Nanobody substitutions against immunoglobulin superfamily member 10

The target is an Ig-like C2-type domain of human immunoglobulin superfamily member 10.

Target sequence: PPVILEQRRQVIVGTWGESLKLPCTAKGTPQPSVYWVLSDGTEVKPLQFTNSKLFLFSNGTLYIRNLASSDRGTYECIATSSTGSERRVVMLT

Starting nanobody, numbered sequentially along the chain: QVQLVESGGGLVQAGGSLRLSCAASGRSISNFLVAWFRQAPGKEREFVAAVNWSGSTYYADSVKGRFTISRDNAKNTVFLQMNSLKPEDTAVYYCAAIDFGLYESDIRVEEYWGQGTQVTVSS

All structures and outcomes here are computed predictions, plausible but unverified by measurement.

The first variant puts tyrosine in place of Ile98 and lysine in place of Glu111, both in the binder's CDR3. The calculation strongly disfavors it. In the starting design, our initial template, Ile98 rests against target Tyr63, while Glu111 hydrogen-bonds to target Ser19 and Tyr63. The variant has no reliable pose; added bulk or reversed charge could be responsible.

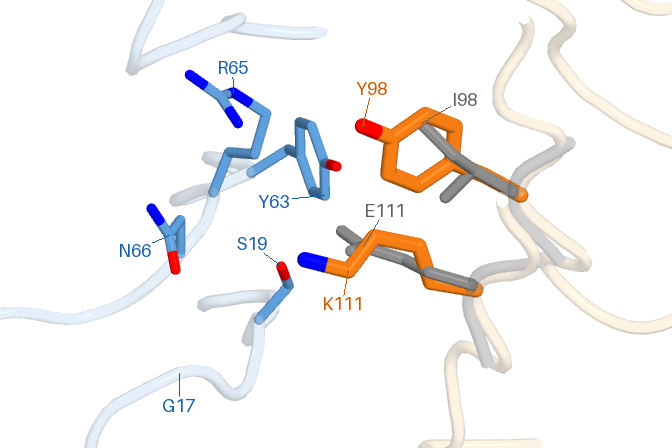
Tyr98 and Lys111 overlaid on the template pose near target Ser19, Tyr63 and Arg65, with old side chains gray, new ones orange and target residues blue. Here and below, any dashes link polar atoms that lie close in one sampled model; some don't hold up in repeat predictions, and the text doesn't count them.

Isoleucine in place of Tyr103 and glycine in place of Asp106, again in CDR3, are heavily disfavored. Tyr103 makes a backbone hydrogen bond with target Lys21, which Asp106 only grazes. No convincing pose emerges, perhaps because the substitutions alter the loop's shape or flexibility.

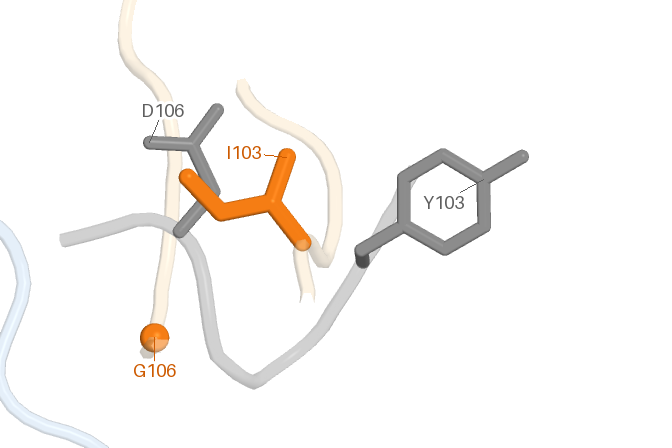
Ile103 and Gly106 overlaid on the template pose, with no target residue close enough to draw.

With tryptophan in place of Phe100 and isoleucine in place of Glu111, the binder is strongly disfavored. Phe100 lies against target Lys21, Phe57 and Tyr63, and the variant finds no dependable placement. Tryptophan may crowd this patch, and isoleucine cannot reproduce glutamate's side-chain hydrogen bonds. Both variants lacking Glu111 fare badly, though neither isolates it.

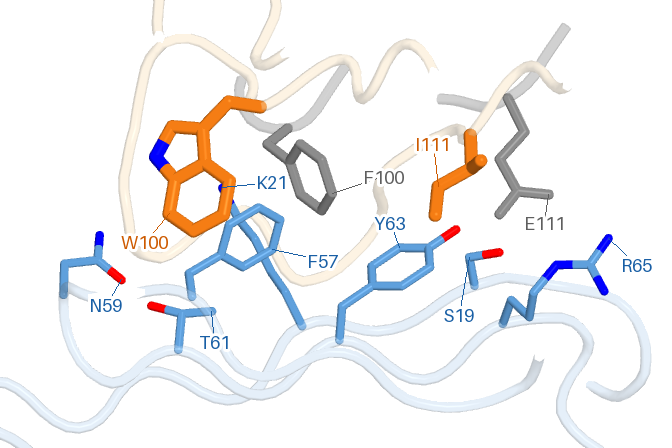
Trp100 and Ile111 near target Ser19, Lys21, Phe57 and Tyr63.

Leucine in place of Phe100, with phenylalanine in place of Ile107, is favored by the calculation and becomes the template. Leu100 still touches target Lys21 and Phe57 but exchanges Tyr63 for Thr61. Phe107 keeps target Ile12 and trades Leu20 for Pro23. Both retain backbone hydrogen bonds with Lys21. Binder Gly101 adds another, and binder Leu33 gains contact with target Phe55 and Phe57. The pair may seat the loop better, but their contributions cannot be separated.

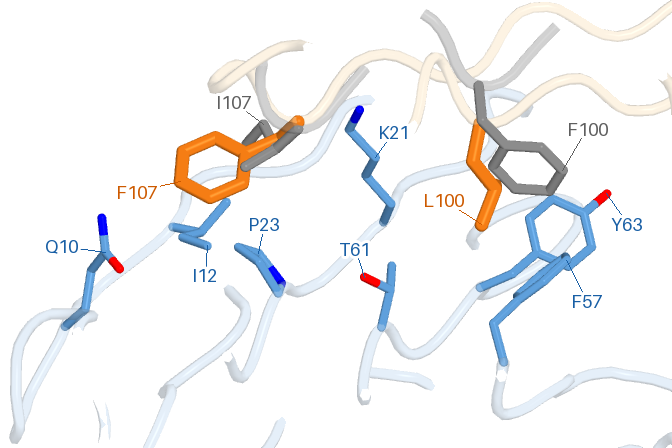
Leu100 and Phe107 among target Ile12, Lys21, Pro23, Phe57 and Thr61.

Next come threonine in place of Ser28 in CDR1 and threonine in place of Val109 in CDR3. The calculation disfavors them by a wide margin. Ser28 has no lasting target contact, whereas Val109 nestles among target Ser19, Leu20, Lys21 and Tyr63. The pose becomes uncertain. A polar hydroxyl may suit that niche poorly, although Thr28 could also contribute.

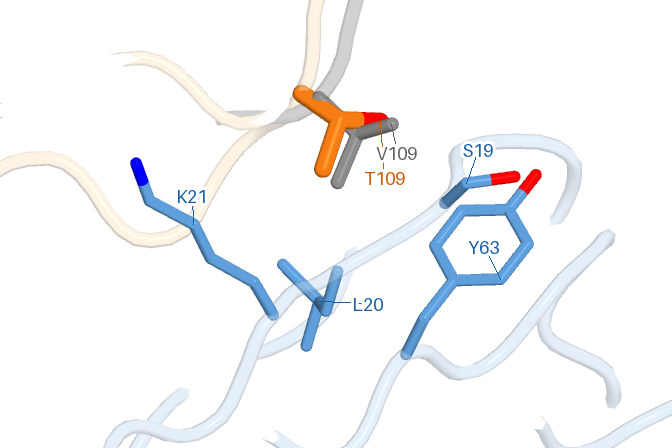
Thr109 beside target Ser19, Leu20, Lys21 and Tyr63.

Leucine in place of Ala35 in CDR1 is disfavored. Alanine only brushes target Phe49, and leucine makes fuller contact. However, binder Leu33 loses target Phe49 and Phe55, and binder Leu100 loses target Thr61. The larger side chain seems to gain its contact at its neighbors' expense.

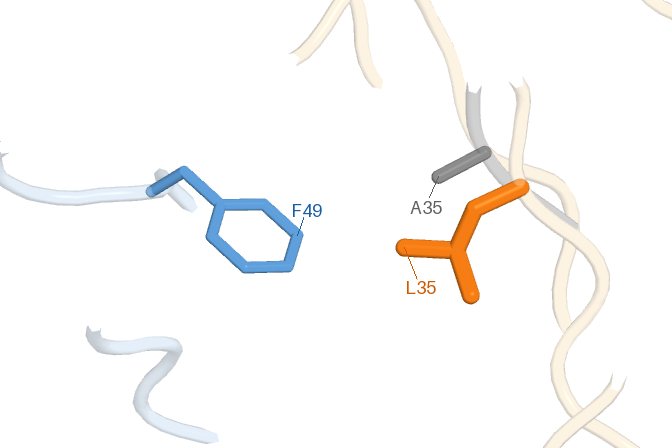
Leu35 next to target Phe49.

The calculation strongly disfavors leucine in place of Tyr58 in CDR2. Both side chains lie against target Leu47 and Phe55, and binder Phe107 even gains target Leu20. The contacts do not explain so large a setback.

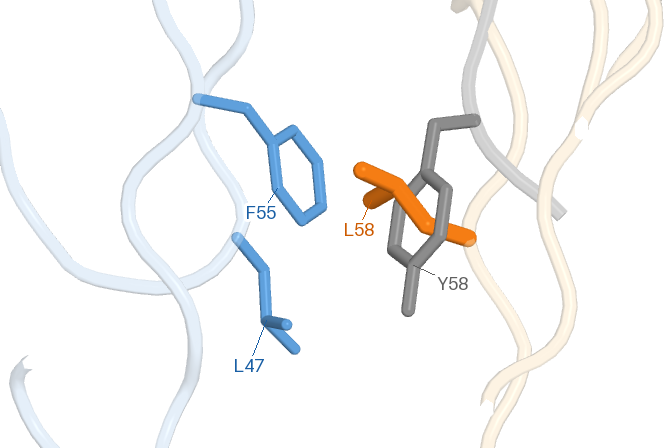
Leu58 beside target Leu47 and Phe55.

Methionine in place of Leu33 in CDR1 is favored and is carried into the template. It touches the same target residues, Phe49, Phe55 and Phe57, while binder Gly101 loses its backbone hydrogen bond with target Lys21. The gain therefore comes without new partners. Methionine's flexible, sulfur-containing chain may simply fit the aromatic rings better.

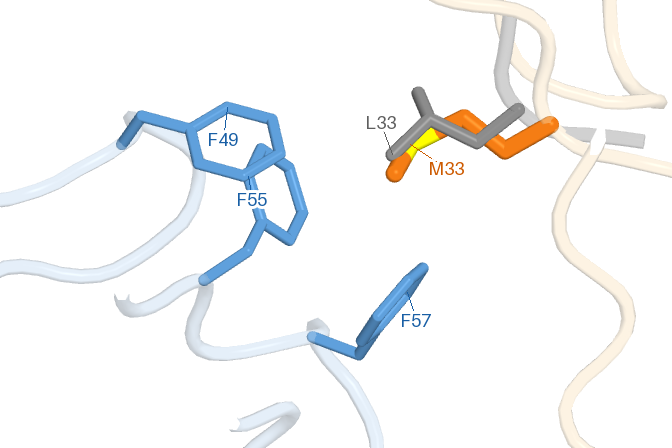
Met33 against target Phe49, Phe55 and Phe57.

Tyrosine in place of Val109 is heavily disfavored. Valine's contacts with target Ser19, Leu20, Lys21 and Tyr63 give way to an unreliable pose. This single substitution suggests that the niche has no room for a large ring.

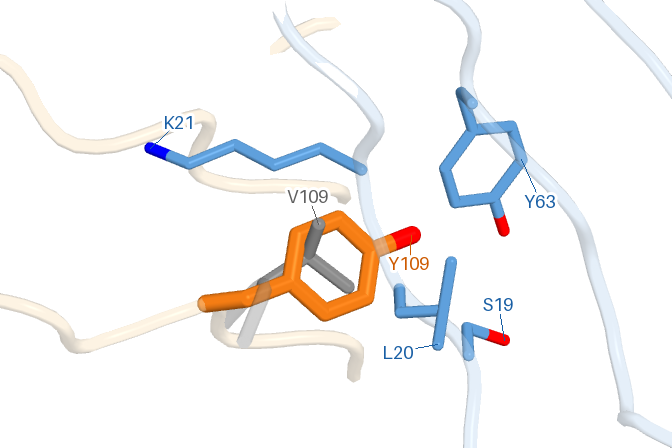
Tyr109 overlaid on the template pose at target Ser19, Leu20, Lys21 and Tyr63.

A variant with tyrosine in place of Met33 and alanine in place of Asp106 is strongly disfavored. Tyr33 keeps target Phe55 and Phe57 but loses Phe49. Asp106 has a backbone hydrogen bond with target Lys21 in this template, whereas alanine scarcely reaches it, and binder Tyr103 loses its own bond there. Either a rigid ring at 33 or a loosened CDR3 could account for the result.

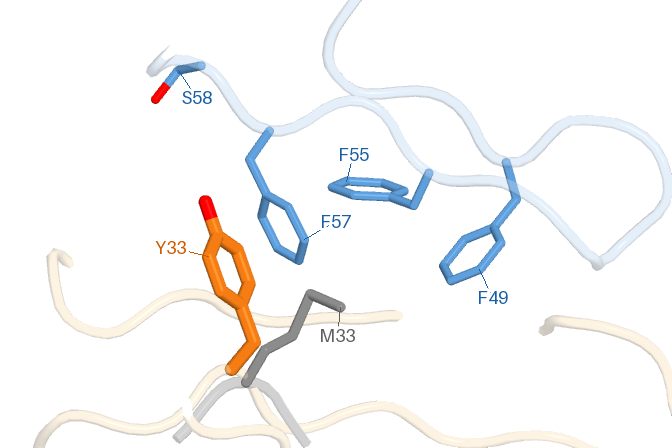
Tyr33 near target Phe49, Phe55 and Phe57.

Threonine in place of Val109, this time alone, is disfavored. Thr109 retains target Leu20, Lys21 and Tyr63 and replaces packing on Ser19 with a backbone-to-backbone hydrogen bond. Binder Arg108 also gains a salt bridge with target Glu18. Since threonine resembles valine in shape, the niche probably prefers a nonpolar group. The setback is milder than with Thr28 present, but the template also differs.

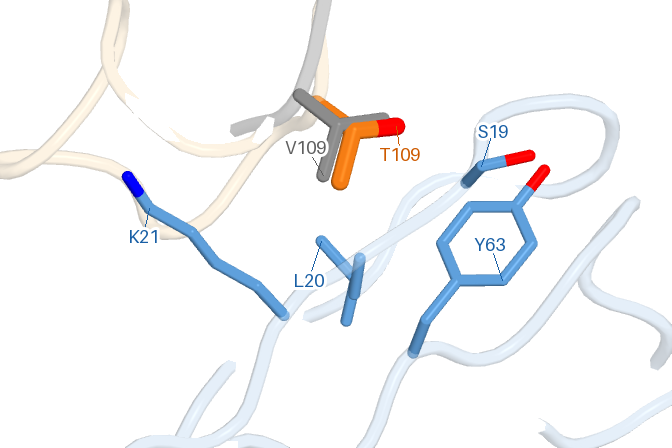
Thr109 among target Ser19, Leu20, Lys21 and Tyr63.

Glutamine in place of Tyr58, combined with glutamate in place of Val109, is disfavored by a wide margin. Tyr58 rests on target Leu47 and Phe55 and Val109 fills its niche, but their replacements yield no trustworthy pose. Burying a charge at 109 is a plausible cause, which leaves glutamine's effect unknown.

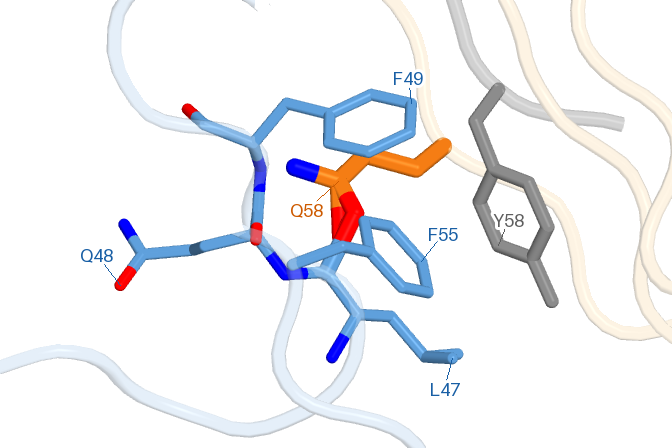
Gln58 near target Leu47, Gln48, Phe49 and Phe55.

The calculation favors aspartate in place of Tyr58 together with proline in place of Glu104 in CDR3, and both enter the template. Asp58 leaves target Leu47 and Phe55 to touch Gln48 and hydrogen-bond to the backbone of Phe49, which binder Ala50 now contacts too. Pro104 sits against target Pro23, which glutamate hardly reached. A short carboxylate can accept a backbone hydrogen bond, and proline may stiffen the loop, so either could supply the gain.

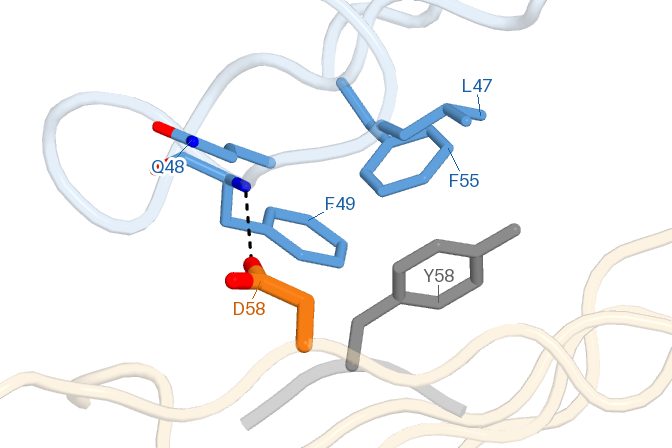
Asp58 beside target Leu47, Gln48, Phe49 and Phe55.

Glutamate in place of Asp58 and tyrosine in place of Val109 are strongly disfavored. Without a credible pose, neither aspartate's bond to target Phe49 nor valine's packing has a clear counterpart. Tyr109 alone had the same effect earlier, so this says little about Glu58.

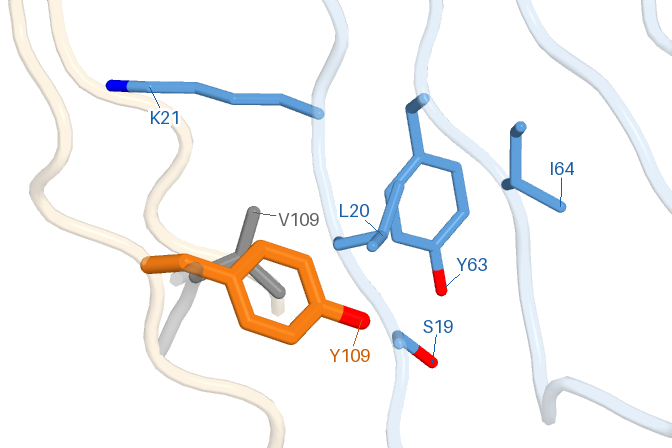
Tyr109 overlaid on the template pose near target Ser19, Leu20, Lys21 and Tyr63.

Tyrosine in place of Asp58 and phenylalanine in place of Leu100 restore two starting residues, and the calculation disfavors them. Tyr58 returns to target Leu47 and Phe55, giving up the bond to Phe49. Phe100 regains target Tyr63 but loses Thr61 and its packing on Lys21. Binder Met33 and Ala50 lose target Phe49, and binder Asp106 its bond with Lys21. These losses apparently outweigh Phe107's new contact with target Gln10 and Val109's backbone bond with target Ser19.

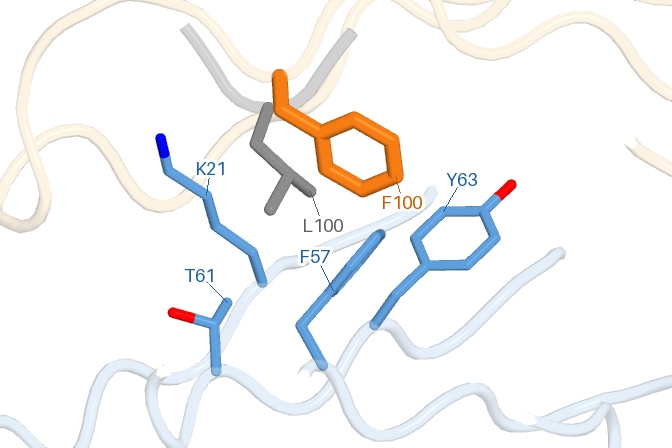
Phe100 near target Lys21, Phe57, Thr61 and Tyr63.

With leucine in place of Met33 and serine in place of Gly101 in CDR3, the variant is disfavored. Leu33 touches the same target phenylalanines, while Ser101 lacks even glycine's glancing contact with target Lys21. Binder Pro104 loses target Pro23, and Asp106 its bond with Lys21. The result agrees with the earlier preference for methionine, though serine may also distort the loop.

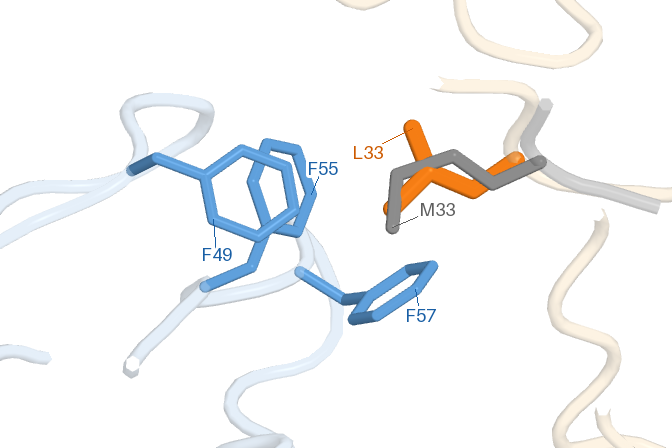
Leu33 against target Phe49, Phe55 and Phe57.

Tryptophan in place of Pro104, with proline in place of Phe107, is disfavored by the calculation. Trp104 extends from target Pro23 to Lys21 and Thr61. Pro107 keeps the backbone bond with Lys21 but exchanges target Ile12 and Pro23 for Leu20. Wider contact at 104 may not repay losing the ring at 107, or tryptophan may itself be unhelpful.

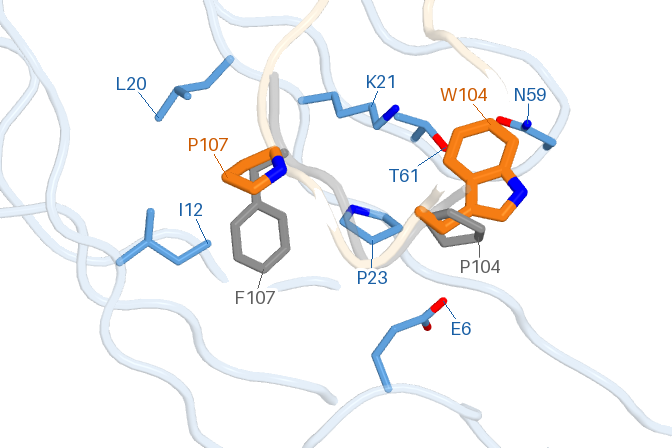
Trp104 and Pro107 near target Ile12, Leu20, Lys21, Pro23 and Thr61.

The best design is thus the template carrying Met33, Asp58, Leu100, Pro104 and Phe107. The calculation strongly favors it over the start and models its interface with confidence.

Final sequence: QVQLVESGGGLVQAGGSLRLSCAASGRSISNFMVAWFRQAPGKEREFVAAVNWSGSTDYADSVKGRFTISRDNAKNTVFLQMNSLKPEDTAVYYCAAIDLGLYPSDFRVEEYWGQGTQVTVSS

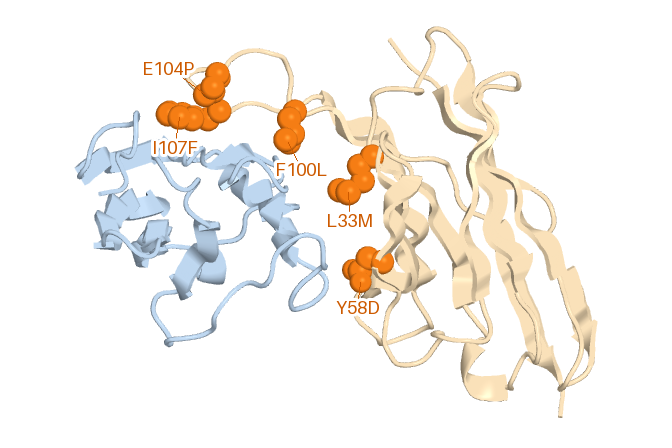
The final complex, with the target pale blue, the binder pale orange and side chains differing from the start as orange spheres.

The predictions favor a binder that covers the target's aromatic patch and hydrogen-bonds along the strand containing Lys21. On the patch, flexible Met33 meets target Phe49, Phe55 and Phe57, with a small alanine at binder position 35 and a short hydrogen-bond acceptor, Asp58, at the Phe49 backbone. Binder Phe37, Phe47, Trp53 and Trp113 add aromatic contacts but remain untested.

In CDR3, the predictions favor backbone bonds with target Lys21, compact nonpolar Val109, leucine at 100, proline at 104 and an aromatic ring at 107 against target Ile12 and Pro23. Ile98 and the hydrogen-bonding Glu111 are worth retaining at target Tyr63. Support for all these side chains except Met33, Ala35 and Val109 comes from paired substitutions. The clearest things to avoid are bulk or polarity at 109, leucine at 35 or 58, and extra contacts that displace existing ones.